# Fitting a minibinder to a Coxiella DUF1601 protein

A phenylalanine projects from a helix near the N terminus of the target, a DUF1601 domain-containing protein from Coxiella burnetii. Beside it lies a largely nonpolar patch that includes a tryptophan, and an 80-residue minibinder was modelled against this surface. All structures and binding effects here were model predictions, and experiments might tell a different story.

Target sequence: MGFNIFLIPIQCAIAKNVERLNPQGIANTLWTLATMNVRRRELEVQGLSDRLLDAVYYNAEQFNSQDIANTLWALAAMGMRWRELEEQGLSDRLLPRLKFF

Starting binder: MTEEEKEVLGALNPFKPLVKAALKNKKLSPEKRKEAKELIELLKETIKEFKKNPSDPKVFKRAYKVGEKSSKIVLDGIGI

Initially, the binder's first helix placed A11 and F15 against that phenylalanine, target F6, and P14 and L18 against target T35 and M36. Its third helix and tail ran from target I5 past I10 to L21. Each step mutated the working design, the best binder so far, and was compared with it.

## Step 1: P14→K, P57→K, I78→L

This trio was predicted to bind worse and was dropped. In the first helix, K14 kept target M36 but exchanged T35 for F3. In the third, L78 traded target T32 for I14, while position 57 had no steady contact either way. Binder E7 gained a hydrogen bond to the target G2 backbone, evidently too little to compensate.

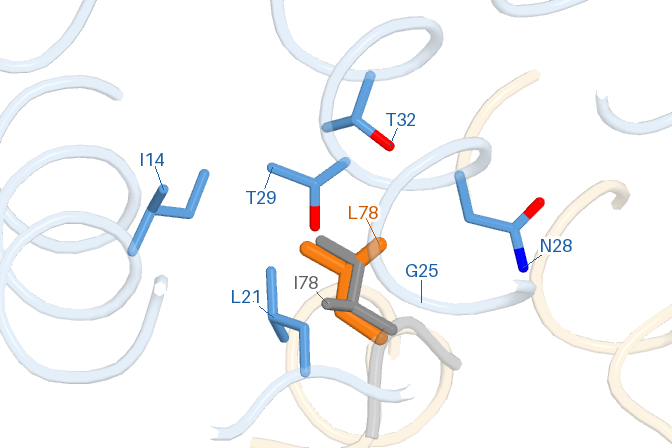
I78→L near target I14, N28, T29 and T32, with the old side chain gray, the new one orange and the target blue. Here and below, any dashes link polar atoms that lie close in one sampled model; the text goes by what most predictions agree on, which may be fewer bonds.

## Step 2: E7→Q, L12→D, A21→V

Predicted affinity fell sharply, and the starting binder stayed. No reliable complex emerged. These first-helix positions had touched target G2, grazed F6 and rested on W31, respectively. Aspartate may have been poorly suited to the phenylalanine's edge, or valine too bulky beside the tryptophan.

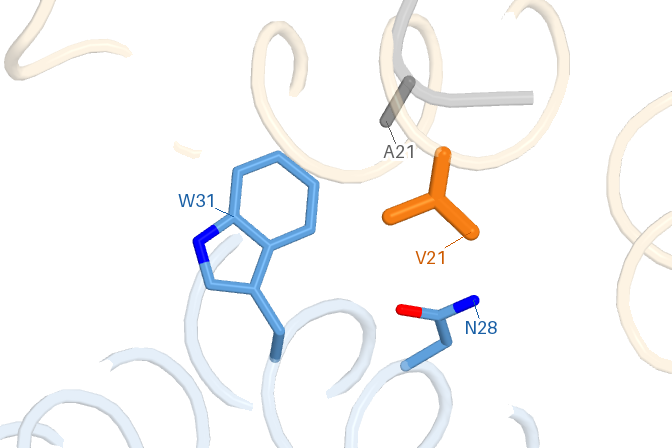
A21→V overlaid on the earlier pose, beside target N28 and W31.

## Step 3: E7→Y, P14→F, I78→E

The calculation strongly disfavored this set, which was discarded without a dependable pose. Large rings replaced the binder residues facing target G2 and T35/M36. Glutamate put a charge where isoleucine had packed against target N28, T29 and T32, plausibly a costly place to shed water.

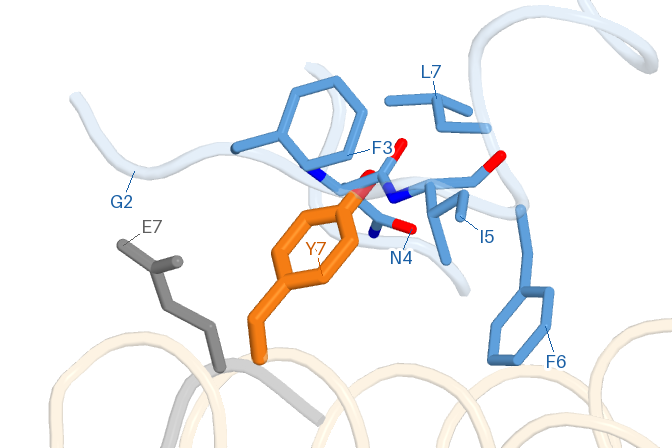
E7→Y overlaid on the earlier pose, near target G2, F3 and N4.

## Step 4: F15→P, A63→K, Y64→R

Predicted binding was greatly reduced, so none was kept. The binder's placement became uncertain. Proline removed the ring that had bridged target F6, I10 and M36, and may have distorted the first helix. The other mutations brought two positive charges near the hydrophobic target F6.

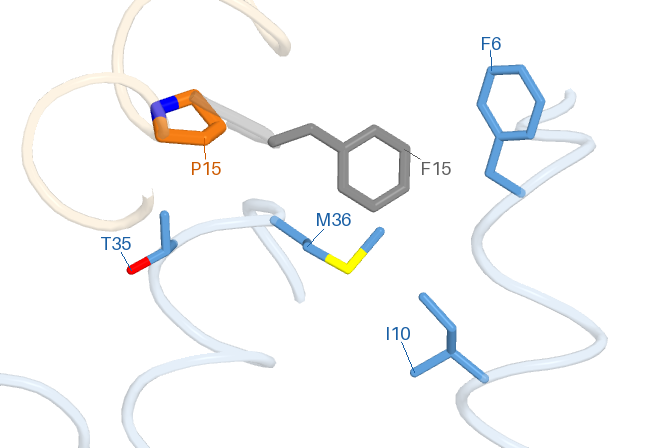
F15→P overlaid on the earlier pose, facing target F6, I10 and M36.

## Step 5: F15→Y, G77→N, I80→L

This variant was predicted to bind worse and was set aside. Binder Y15 retained target F6 and M36 but lost I10, perhaps because its hydroxyl fitted poorly among nonpolar groups. Position 77 still only brushed target N28, and L80 in the tail kept the same partners: target A13, I14, N17 and L21.

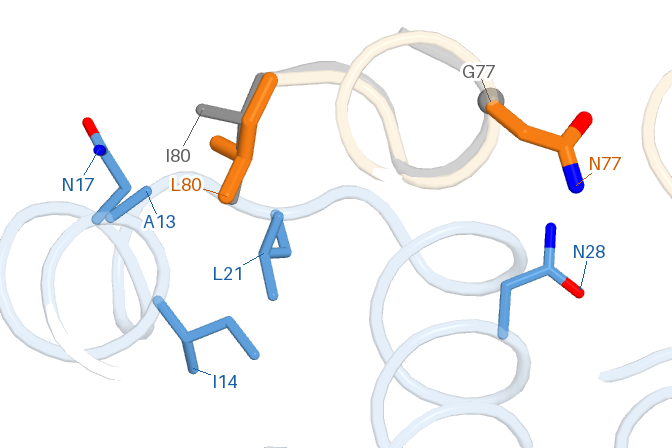
I80→L and G77→N beside target A13, I14, N17, L21 and N28.

## Step 6: E7→F, L18→E, Y64→E

These mutations were computed to be highly unfavorable and were abandoned. The model could not place the variant reliably. Binder L18 had nestled among target W31, T32, T35 and M36, and Y64 had covered target I5 and F6. Glutamates at both would probably have buried charge without a partner.

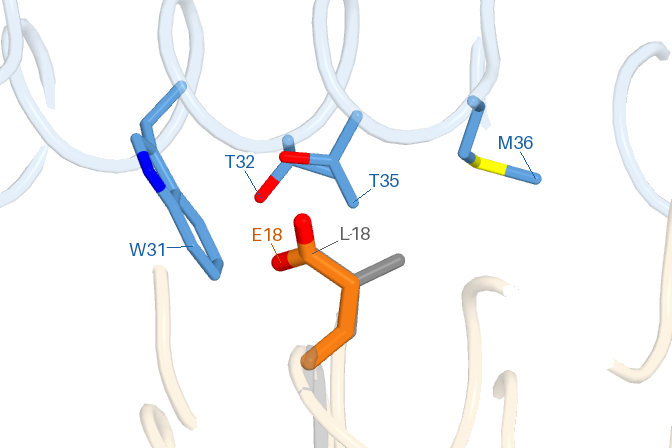
L18→E overlaid on the earlier pose, among target W31, T32, T35 and M36.

## Step 7: P14→F, Y64→H, L75→N

Predicted affinity dropped steeply, leaving the working design as it was. No credible arrangement was found. Phenylalanine may have crowded target T35 and M36, while asparagine offered a polar amide where leucine had met target I10 and A13. P14→F had also appeared in step 3, though never alone.

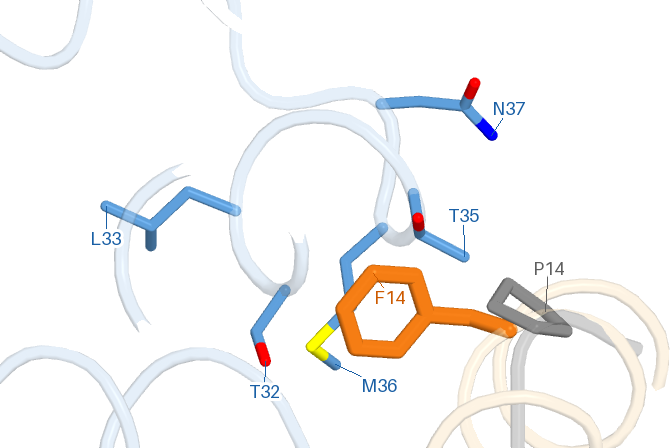
P14→F overlaid on the earlier pose, near target T35 and M36.

## Step 8: A11→K, F15→Y, L18→F

The variant was predicted to bind much worse and was not retained. Its position on the target was uncertain. All three mutations enlarged the first helix's contact face, from A11 against target N4 and F6 to L18 against W31. The added bulk may have held the helix away.

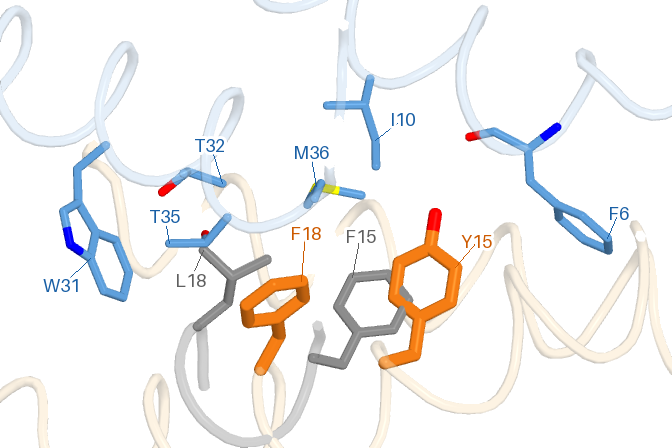
L18→F and F15→Y near target F6, I10, W31 and M36.

## Step 9: E7→N, A21→G, I78→L

Predicted binding was improved, and all three mutations entered the working design. Binder N7 and G21 only skimmed target G2 and W31, where their predecessors had packed. L78 kept target N28 and T29 and exchanged T32 for I14, a more hydrophobic partner that may suit leucine. That same exchange accompanied a worse result in step 1, however, so it could not be credited alone.

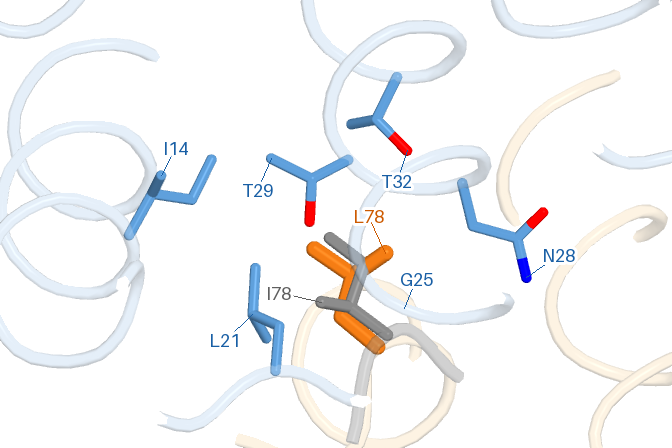
I78→L among target I14, N28, T29 and T32.

## Step 10: P14→A, N25→P, L78→P

The calculation weighed heavily against these mutations, and they were dropped. No trustworthy pose remained. Proline at 78 removed the leucine reaching target I14 and probably disrupted the third helix's end. Alanine offered target T35 and M36 less surface, while position 25, in a loop, had made no steady contact.

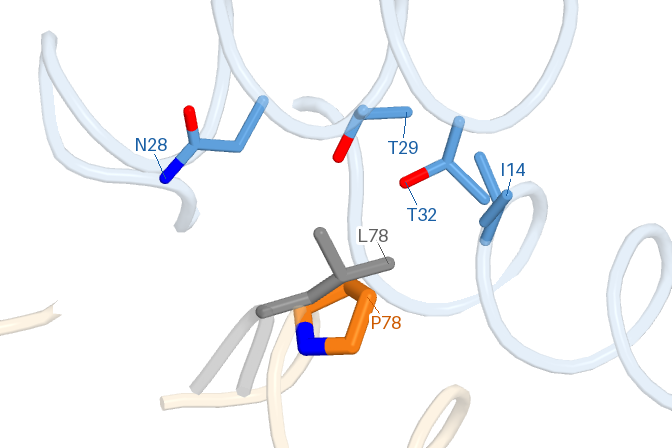
L78→P overlaid on the earlier pose, near target I14, N28 and T29.

## Step 11: F15→Y, S71→D, I80→M

Predicted affinity fell a long way, and the step 9 design stayed. The binder moved to another surface: Y15 met target L95, D71 formed a salt bridge with target R97, and the new methionine lay near target W82. Aspartate may have been unwelcome against target I10, where the small serine had sat.

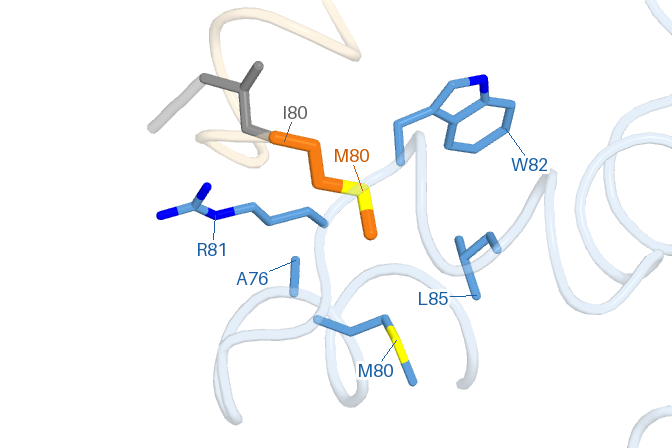
I80→M near target A76, M80, R81, W82 and L85, with the old binder overlaid on the new pose.

## Step 12: V8→L, Y64→I, E68→N

This combination was predicted to bind better and became the working design. Binder L8 reached target F6, which the shorter valine had not steadily touched, and L12 now packed there too. In the third helix, I64 only grazed target I5 and F6, and N68 remained peripheral. Closer wrapping of the ring by the first helix, with one less charge nearby, plausibly outweighed losing the tyrosine.

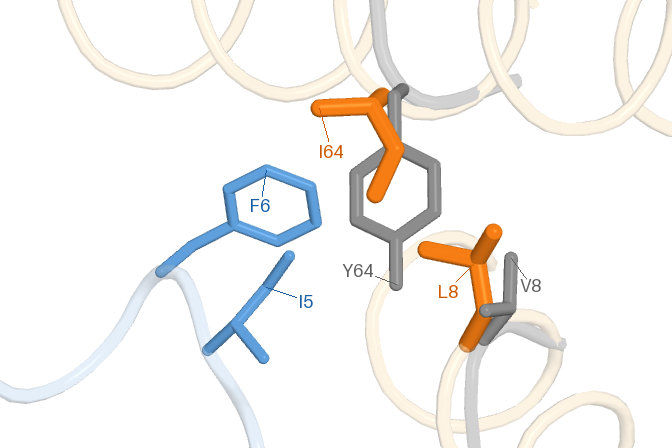
Y64→I and V8→L around target I5 and F6.

## Step 13: N7→A, L12→A, L78→M

Predicted binding was much reduced, and the set was rejected. Binder A12 no longer reached target F6, A7 lost target G2, and M78 traded target N28 for T32. Binder V74 gained contact with target T32, and the G77 backbone hydrogen-bonded to target N28. These gains apparently could not offset the losses, including the thinner cover around the phenylalanine.

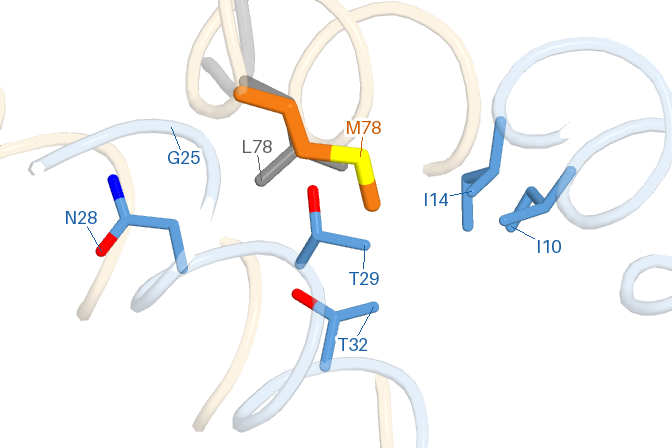
L78→M near target I14, N28, T29 and T32.

## Step 14: L8→W, A11→F, F15→L

These changes were computed to be very unfavorable and went no further. The complex could not be modelled with confidence. All three positions had touched target F6. Two new large rings may have overfilled that space, while leucine shrank the side chain spanning target F6 and I10.

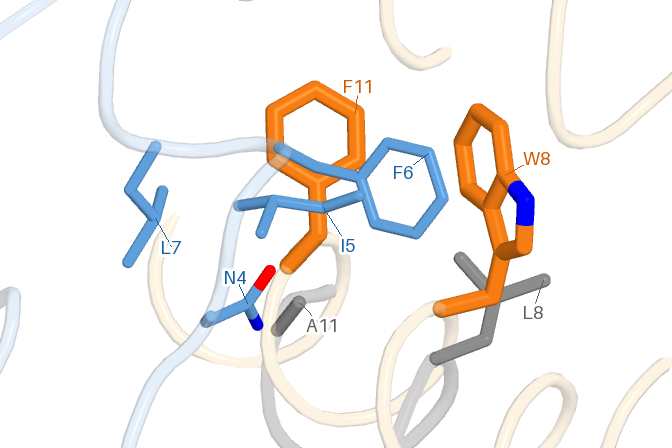
A11→F and L8→W near target N4, I5 and F6.

## Step 15: A11→E, L75→A, I80→F

The calculation disfavored this variant, so it was dropped. Binder E11 still met target N4 and F6, but A75 exchanged target A13 for P9. F80 merely brushed target L21, giving up isoleucine's broad contact. Binder S71 gained a hydrogen bond to the target F6 backbone, yet both it and F15 lost target I10, suggesting a shift toward poorer nonpolar packing.

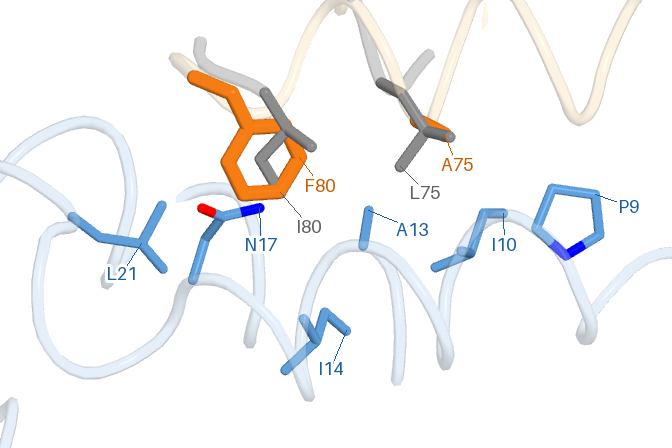
L75→A and I80→F near target P9, I10, A13 and L21.

## Step 16: L8→E, F15→D, L18→M

Predicted affinity plunged, and the working design was unchanged. No convincing pose survived. Two carboxylates replaced hydrophobic side chains on target F6, a likely cause. Methionine facing target W31 was the milder substitution, but its effect could not be separated.

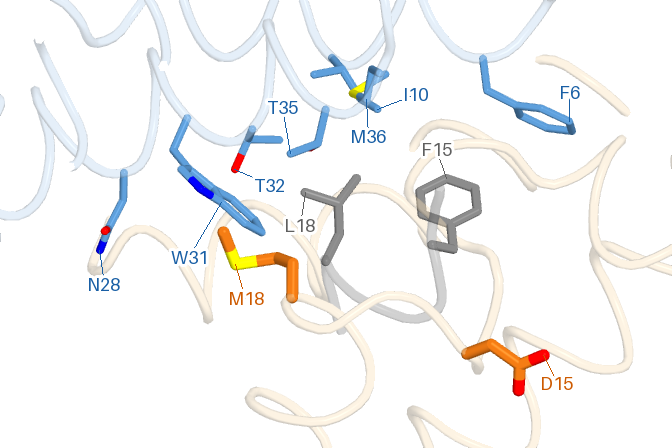
L18→M and F15→D facing target F6, I10, W31 and M36.

## Step 17: L18→Q, L75→I, I80→K

This variant was predicted to bind far worse and was discarded. Its placement was unreliable. Glutamine brought a polar amide against target W31 and M36, and lysine put a charge beside target I14 and L21. Either could have undermined the packing, obscuring the subtler change at 75.

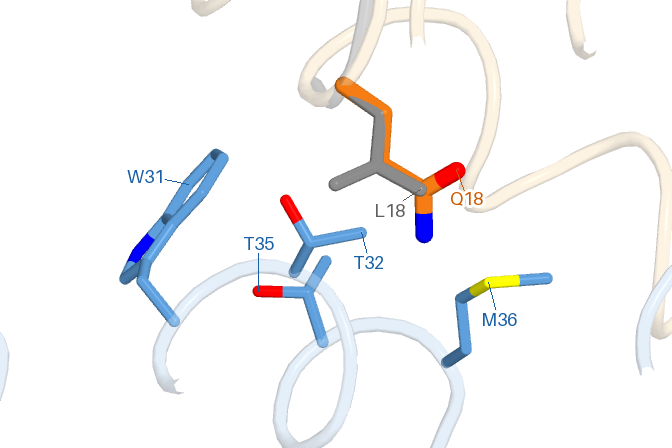
L18→Q overlaid on the earlier pose, among target W31, T32, T35 and M36.

## What the predictions favored

The best design came from step 12 and carried E7→N, V8→L, A21→G, Y64→I, E68→N and I78→L. It was predicted to bind far better than the start, with a confidently modelled interface.

Final binder: MTEEEKNLLGALNPFKPLVKGALKNKKLSPEKRKEAKELIELLKETIKEFKKNPSDPKVFKRAIKVGNKSSKIVLDGLGI

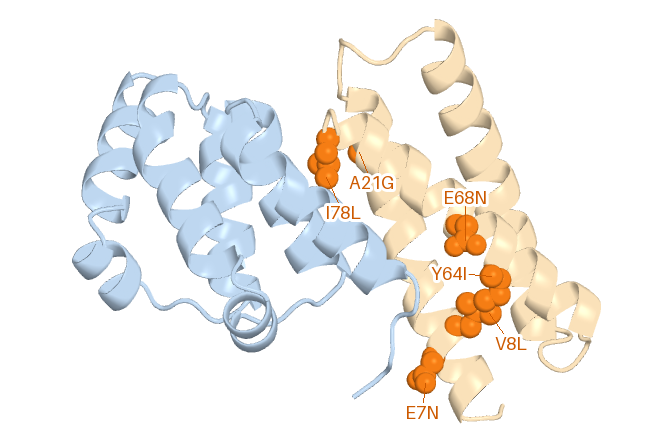
The final complex, with the target pale blue, the binder pale orange and the mutated side chains as orange spheres.

Mutations always came in threes, so individual preferences remained inferences. The predictions favored a hydrophobic collar around target F6: leucines at binder positions 8 and 12, a small alanine at 11, and phenylalanine at 15, which also reached target I10. Compact P14 and aliphatic L18 suited target T35 and M36, with L18 and P17 meeting W31.

Along the third helix and tail, the favored design had a small, neutral S71 against target I10, and aliphatic L75, L78 and I80 across target I10, A13, I14 and L21. The calculation disfavored combinations that put charges or polar groups in place of these hydrophobic contacts, large rings at 11, 14, 18 or 80, or new prolines in the contacting helices. An extra hydrogen bond or salt bridge did not rescue predicted binding when nonpolar packing was lost.